Side chains at the interface between a nanobody and a DUF7417 protein

The target was a bacterial DUF7417 domain-containing protein, and the binder was a nanobody of 121 residues. All structures and effects described here were computed, and none was confirmed by experiment.

Target sequence: MNQKEIGDLIDSVIDYEMGEMPADKVTPFFQQLIDSGLAWSLQGFYGRHARSLIDSGLCHMDQGRRPNLSGS

Starting nanobody: QVQLQESGGGLEQPGGSLRLSCATSGVISGLSFLGWYRQAPGKQRELVATFLGGDRIYYADFVEGRFTISRDNAKNTVYLQMNGLRPEDTAVYYCHALRLAVGGPQRNEYWGQGTQVTVSS

Here is the predicted structure of the unmutated complex.
Amino acid sequence: MNQKEIGDLIDSVIDYEMGEMPADKVTPFFQQLIDSGLAWSLQGFYGRHARSLIDSGLCHMDQGRRPNLSGS
Amino acid sequence: QVQLQESGGGLEQPGGSLRLSCATSGVISGLSFLGWYRQAPGKQRELVATFLGGDRIYYADFVEGRFTISRDNAKNTVYLQMNGLRPEDTAVYYCHALRLAVGGPQRNEYWGQGTQVTVSS
Repeated sequence: MNQKEIGDLIDSVIDYEMGEMPADKVTPFFQQLIDSGLAWSLQGFYGRHARSLIDSGLCHMDQGRRPNLSGS
Repeated sequence: QVQLQESGGGLEQPGGSLRLSCATSGVISGLSFLGWYRQAPGKQRELVATFLGGDRIYYADFVEGRFTISRDNAKNTVYLQMNGLRPEDTAVYYCHALRLAVGGPQRNEYWGQGTQVTVSS
């Protein structure tokens, strides 16, 4: 995932929080959060929902690494 | 409610430096996004840099290592140190905050009024 795609994903989080994301884009959006590792860095709902989608087979975890956390 | 107020903009020469500050009226430790967007005349607003919950930071590609975002939670302030300024950095810079409310109906996005940065050619 390149920097432009990460920037677009951040803007998508804003759309989701503002209630502006169409329902059919929500599962692909969470897949992008999982792929980028951002699902695990955001407020806890996102990680819990991403886990639920993985457990139900609607999303999957590729061989992605967790992002390195600076300052923790 | 969170109120955001930017300061530190101004006129600089190419290669110069500015430090932008964004004072908040509320506690910033619970914000999921806290950072900076910019908008140049005739262009769409674009993300510059932001904290992404905790200490993870995103920088746009055009920053190219020239800007550094930081924060002081005790002062409820976020900063953008801008070095190596170029004419194309000329824009209004907006402080931006988002509290992730898990799909709640309440507005949870906040913008400052903006501070002008002008880099002469």

Numbering runs sequentially along each chain and follows no antibody scheme. The starting nanobody lay against a helical face of the target. Its Phe33, in CDR1, covered target Ile10, Val13, Ile14 and Leu42. In CDR2, Leu52 met target Ile10 and Leu38, while Tyr58 lay along Gln3, Ile6, Gly7 and Ile10. In CDR3, Leu98 touched target Ile14, and Leu100 reached Val13, Glu17, Leu42, Gln43 and Tyr46. Framework residues Tyr37, Leu47 and Asp61 also took part.

Each mutant was compared with the parent sequence, meaning the best design up to that point. Replacements always refer to the nanobody.

The first mutant, G53Y with R107Y, was predicted to destabilize the complex. Gly53 in CDR2 had only grazed target Ser41, and Arg107 in CDR3 had no lasting partner. The mutant could not be placed reliably, so any role for the added aromatic bulk remained uncertain.

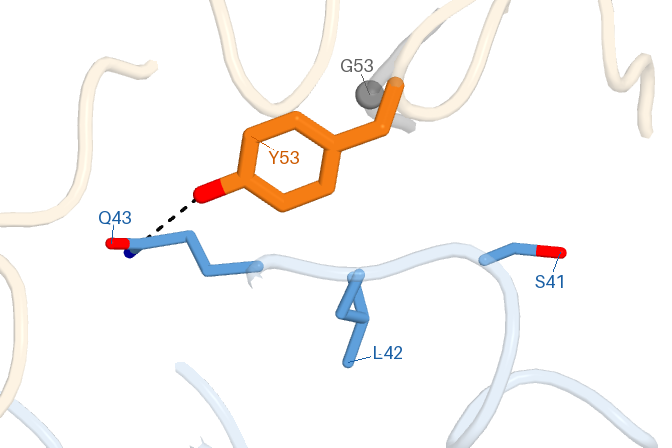
G53Y near target Ser41, Leu42 and Gln43, with the old side chain gray, the new one orange and target residues blue. Each close-up shows one of several predicted models, with close polar atoms joined by dashes; some don't hold up in repeat predictions, and the text doesn't count them.

G53L alone was also predicted to destabilize the complex, again without a dependable pose. Glycine takes little room and allows backbone angles that other residues resist. Either property might have mattered beside target Ser41, which would fit the results with both leucine and tyrosine.

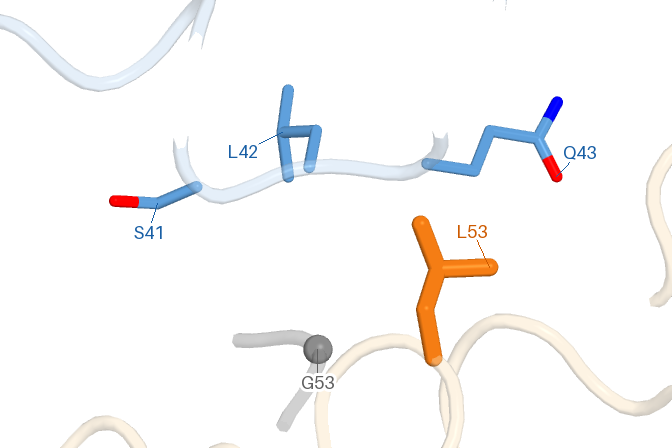
G53L beside target Ser41, Leu42 and Gln43.

For L98Y, V102F and E109W together, the prediction was a less stable complex. In CDR3, Leu98 had rested on target Ile14 and Val102 on Phe45, while Glu109 skimmed Ile14 and Met18. Three larger aromatic side chains may have crowded the loop, but no trustworthy pose showed whether they did.

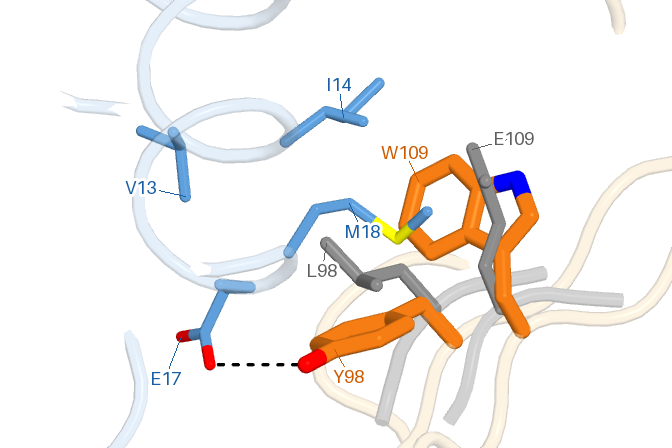
L98Y and E109W near target Val13, Ile14, Glu17 and Met18.

Pairing T50L with L52V in CDR2 was predicted to destabilize the complex. Thr50 had scarcely reached target Ile10, whereas Leu52 had fitted against Ile10 and Leu38. The shorter valine might have lost that reach, although the mutant's placement was too uncertain to tell.

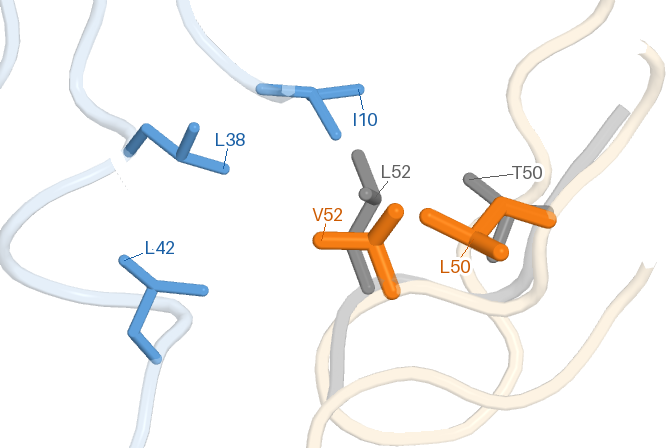
L52V and T50L near target Ile10, Leu38 and Leu42.

The mutant carrying Y58F, Y59L and G103W was predicted to stabilize the complex greatly and became the parent sequence. The nanobody shifted on the target. Phe58, lacking the hydroxyl, gave up a hydrogen bond to the backbone of target Gln3 and lay against Asn2, Gln3 and Ile6. Leu59 did not keep the backbone bond that Tyr59 had made to Gln3. In CDR3, where Gly103 had only brushed target Glu17, Trp103 packed against Tyr16 and Glu17 and hydrogen-bonded to both backbones. That added surface plausibly helped, but the three effects could not be separated.

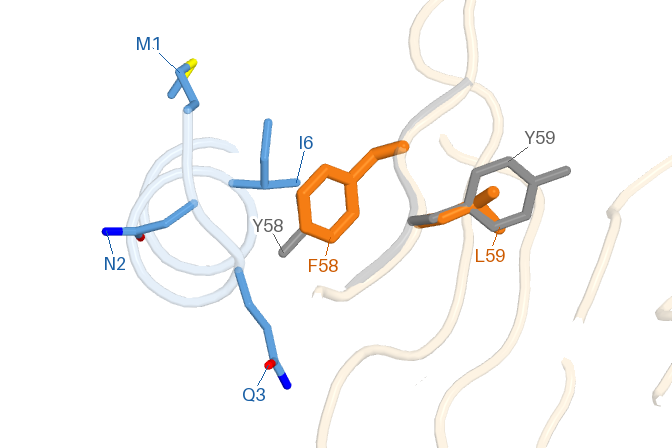
Y58F and Y59L near target Met1, Asn2, Gln3 and Ile6, with the old binder laid onto the new pose.

A large destabilization was predicted for L52F, L98N and L100Y together. In a shifted pose, Phe52 touched target Leu38, Ser41 and Leu42 instead of Ile6. Asn98 exchanged leucine's packing on target Val13 and Ile14 for a hydrogen bond to Glu17. Tyr100 kept Glu17 but lost Leu42, Gln43 and Tyr46. The new polar contact may have been poor payment for the lost nonpolar cover.

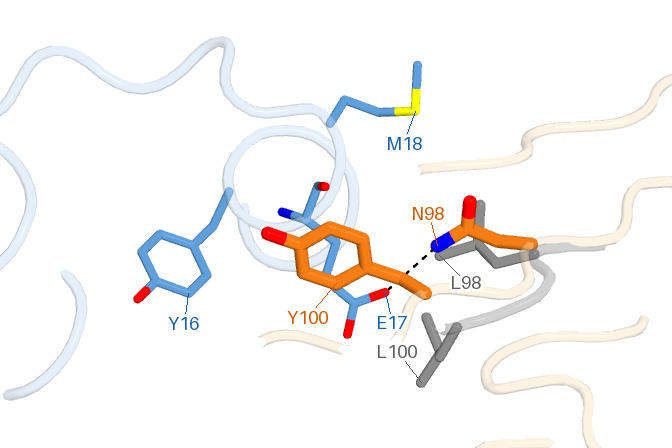
L100Y and L98N near target Tyr16, Glu17 and Met18, with the old binder laid onto the new pose.

G53Y combined with F58H was predicted to destabilize the complex severely. The pair put bulk beside target Ser41 and a smaller, more polar ring where Phe58 had met Asn2, Gln3 and Ile6. Either could have been costly, and no reliable pose emerged to distinguish them.

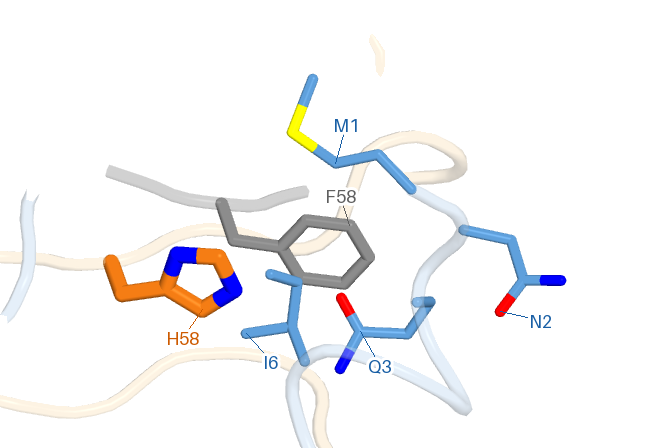
F58H near target Met1, Asn2, Gln3 and Ile6.

S32A with L100Y was predicted to stabilize the complex, and both replacements were carried forward. Position 32 in CDR1 made only glancing contact with target Leu42 before and after. Tyr100 lost leucine's contact with target Glu17 but kept Leu42, Gln43 and Tyr46, and added a hydrogen bond to the Gln43 backbone. Tyrosine's broad ring and polar tip seemed to suit this mixed surface, even as nanobody Val102 lost its contacts. L100Y had also appeared in a much poorer mutant, so its companions evidently mattered.

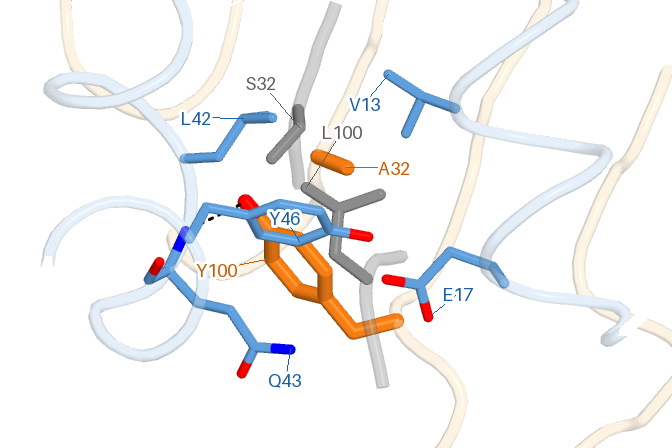
L100Y and S32A with target Val13, Glu17, Leu42, Gln43 and Tyr46.

A further stabilization was predicted for L52I with V102G, which gave the new parent sequence. Leu52 had been touching target Leu38, whereas Ile52 spanned Ile10, Leu38 and Leu42. Isoleucine branches closer to the backbone and may have filled this hydrophobic patch better. Position 102 had no steady partner as either residue, though glycine could have altered the loop's flexibility.

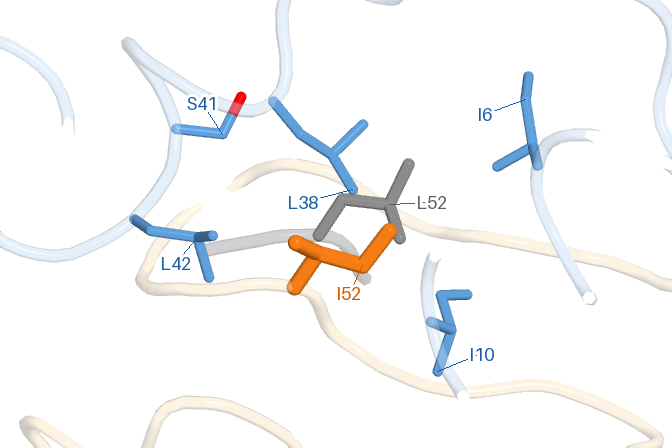
L52I among target Ile6, Ile10, Leu38, Ser41 and Leu42.

The combination of F33Y, F58P and H96A was predicted to destabilize the complex markedly, and the pose moved. Tyr33 kept target Ile10 and Ile14 but lost Val13. Pro58 retained none of phenylalanine's packing on target Gln3, Ile6, Gly7 and Ile10, and Ala96 in CDR3 lost histidine's faint touch on Ile14. Removing the ring at 58 was the most visible loss, though it was not tested alone.

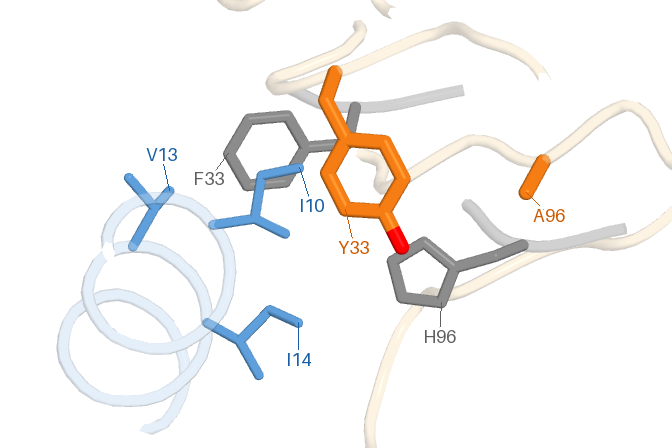
F33Y and H96A near target Ile10, Val13 and Ile14.

With Y100V and A101G, the complex was predicted to be less stable. Val100 still met target Glu17, Gln43 and Tyr46 in a shifted pose, but lacked tyrosine's contact with Leu42 and its bond to the Gln43 backbone. Gly101 preserved alanine's backbone hydrogen bond to target Glu17, which needs no side chain. The shorter, nonpolar valine therefore seemed the likelier cause.

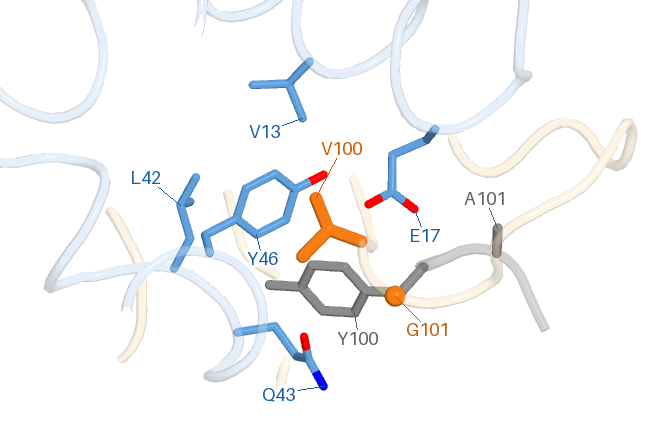
Y100V and A101G with target Val13, Glu17, Leu42, Gln43 and Tyr46.

F33L together with L98K was predicted to destabilize the complex strongly. The nanobody adopted a different pose, in which Leu33 touched only target Ile10, losing Val13 and Ile14. Lys98 left leucine's place against target Ile14 and Glu17 and formed a salt bridge with Asp11. An attractive charge pair was thus no guarantee of a better interface.

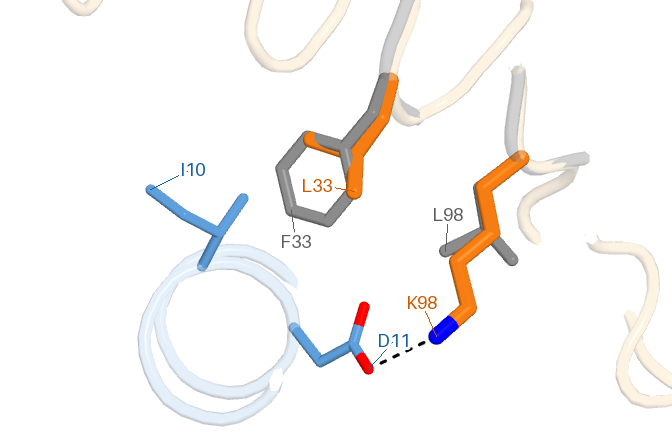
F33L and L98K near target Ile10 and Asp11, with the old binder laid onto the new pose.

Restoring two starting residues, through I52L and F58Y, was predicted to destabilize the complex. Leu52 kept target Ile10 and Leu38 but missed Leu42. Tyr58 regained its hydrogen bond to the target Gln3 backbone and lost contact with Gly7. A hydroxyl must shed water to form such a bond, so it may have gained little.

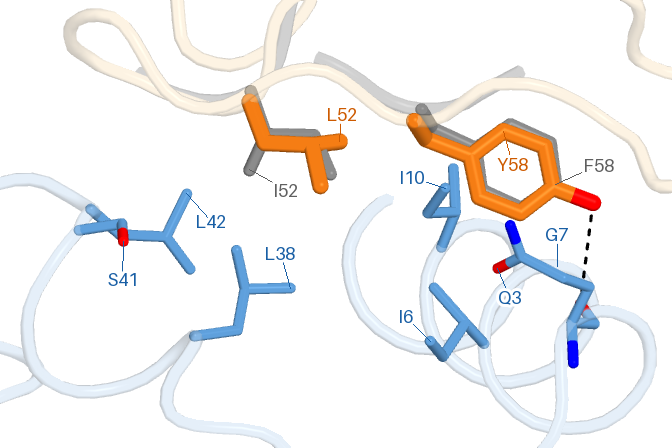
F58Y and I52L with target Gln3, Ile6, Gly7, Ile10, Leu38, Ser41 and Leu42.

The prediction for A32Y with F58Y was a far less stable complex. Where Ala32 had just grazed target Leu42, Tyr32 bonded to Glu17 and packed against Leu42, Gln43 and Tyr46. Tyr58 kept phenylalanine's partners and bonded to the target Gln3 backbone. These gains did not explain the outcome. Possibly Tyr32 competed with nanobody Tyr100 for the same surface, and nanobody Ile52 and Arg56 also lost contacts.

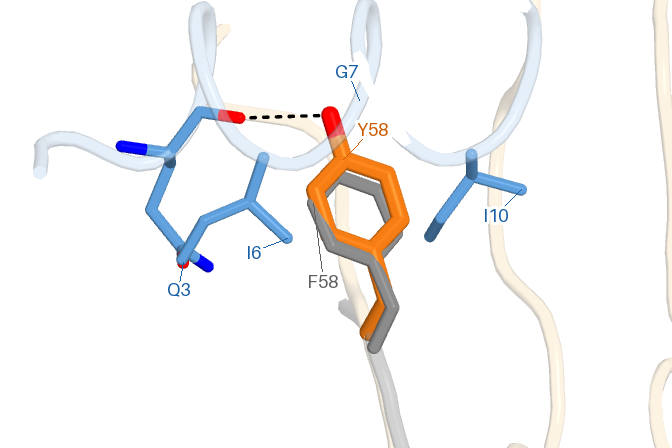
F58Y against target Gln3, Ile6, Gly7 and Ile10.

F33R with Y100I was predicted to destabilize the complex sharply, leaving no credible pose. Arginine brought a charge to the position facing target Ile10, Val13 and Ile14, while isoleucine could not supply tyrosine's hydrogen bond to Gln43. Both were plausible penalties.

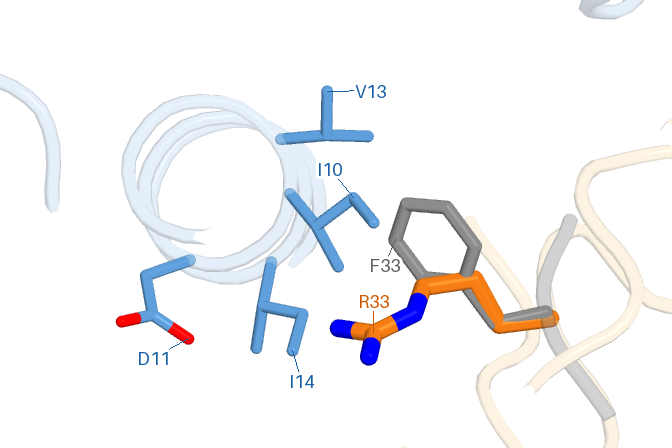
F33R near target Ile10, Asp11, Val13 and Ile14, with the mutant laid onto the earlier design's pose.

Severe destabilization was likewise predicted for F33D with I52L, whose placement was also uncertain. Aspartate is costly to bury and would have covered little of the hydrophobic surface under Phe33. Leucine meanwhile changed the shape presented to target Ile10, Leu38 and Leu42.

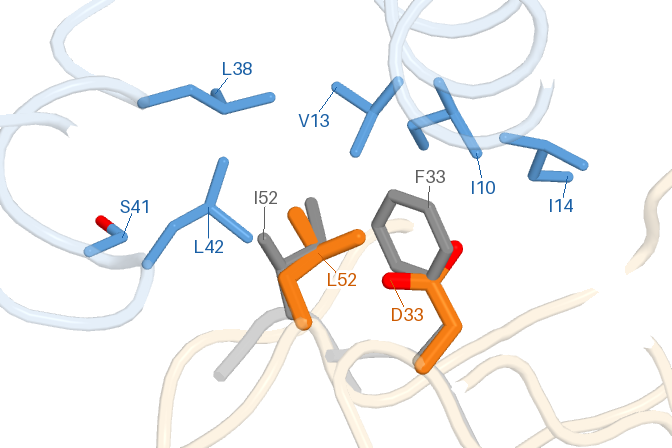
I52L and F33D near target Ile10, Val13, Ile14, Leu38, Ser41 and Leu42, with the mutant laid onto the earlier design's pose.

F33L by itself was predicted to stabilize the complex and entered the parent sequence. Leu33 kept target Ile10 and Ile14 and gave up Val13, which nanobody Leu98 now touched. A smaller hydrophobic side chain may have let the two positions share the helix more comfortably. The result also pointed to lysine as the problem in the earlier F33L and L98K pair.

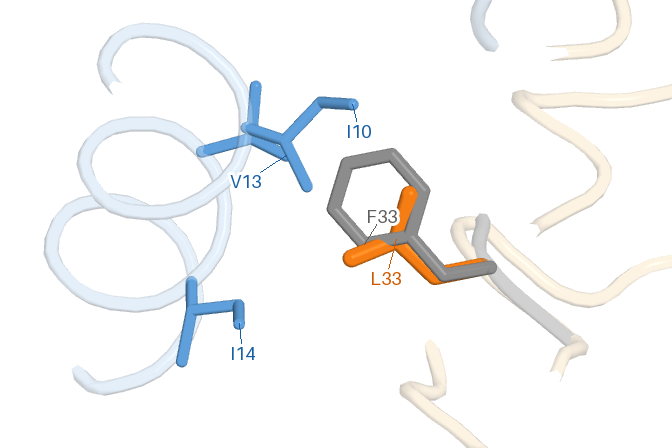
F33L against target Ile10, Val13 and Ile14.

On its own, I52L was predicted to destabilize the complex. Leucine again reached target Ile10 and Leu38 but not Leu42, and nanobody Arg56 lost its packing on Leu38 and Ser41. Since leucine and isoleucine are isomers, the preference here appeared to be one of shape.

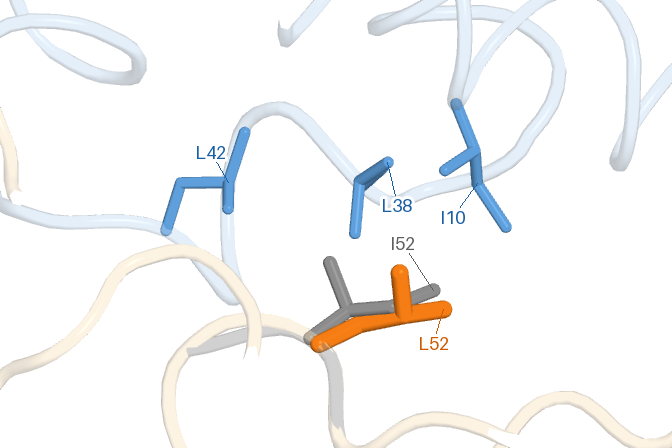
I52L near target Ile10, Leu38 and Leu42.

R56N with F58N was predicted to destabilize the complex greatly. Arg56 in CDR2 had bonded to the backbone of target Ser36 and lain along Leu38 and Ser41, whereas Asn56 only bonded to Ser41. Asn58 held on to target Ile6 and Ile10 but lost Gln3 and Gly7. The short amides probably covered too little surface.

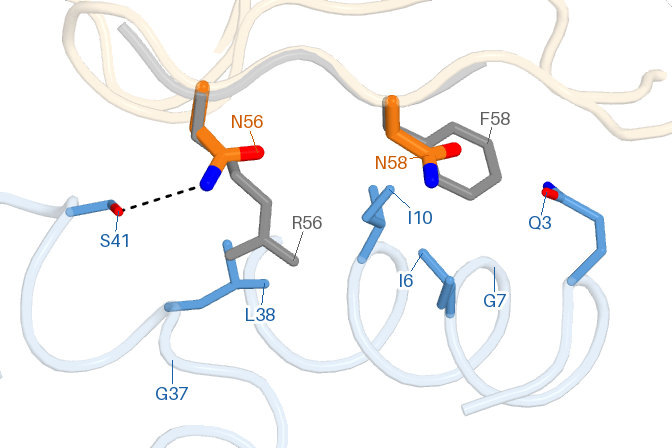
F58N and R56N with target Gln3, Ile6, Gly7, Ile10, Gly37, Leu38 and Ser41.

The best design overall was the parent sequence produced by F33L alone. It differed from the start by S32A, F33L, L52I, Y58F, Y59L, L100Y, V102G and G103W, and was predicted, with a confidently placed interface, to form a far more stable complex. Trp103 no longer made steady contact, so its early role remained uncertain.

Final nanobody: QVQLQESGGGLEQPGGSLRLSCATSGVISGLALLGWYRQAPGKQRELVATFIGGDRIFLADFVEGRFTISRDNAKNTVYLQMNGLRPEDTAVYYCHALRYAGWGPQRNEYWGQGTQVTVSS

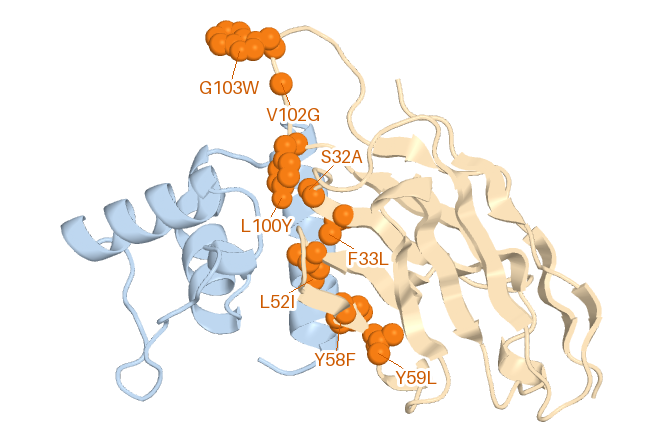
The whole final complex, with the target pale blue, the binder pale orange and side chains that differ from the start as orange spheres.

The predictions favored closely fitted hydrophobic cover of target Ile10, Val13, Ile14, Leu38 and Leu42, supplied by nanobody Leu33, Leu98 and Ile52. Around this core, they favored phenylalanine at 58 along target Gln3 to Ile10, and tyrosine at 100 against Glu17, Leu42, Gln43 and Tyr46, with a hydrogen bond to the Gln43 backbone. The long Arg56 reached target Ser36, Leu38 and Ser41, while the nanobody backbone at 59 and 101 bonded to Gln3 and Glu17.

The predictions disfavored leucine in place of Ile52 and bulk at Gly53. On the weaker evidence of combined replacements, they also argued against charge at 33, polar or charged residues at 98, a large ring at 32, and smaller side chains at 56, 58 and 100. New hydrogen bonds and salt bridges generally did not compensate for lost hydrophobic packing in these predicted complexes.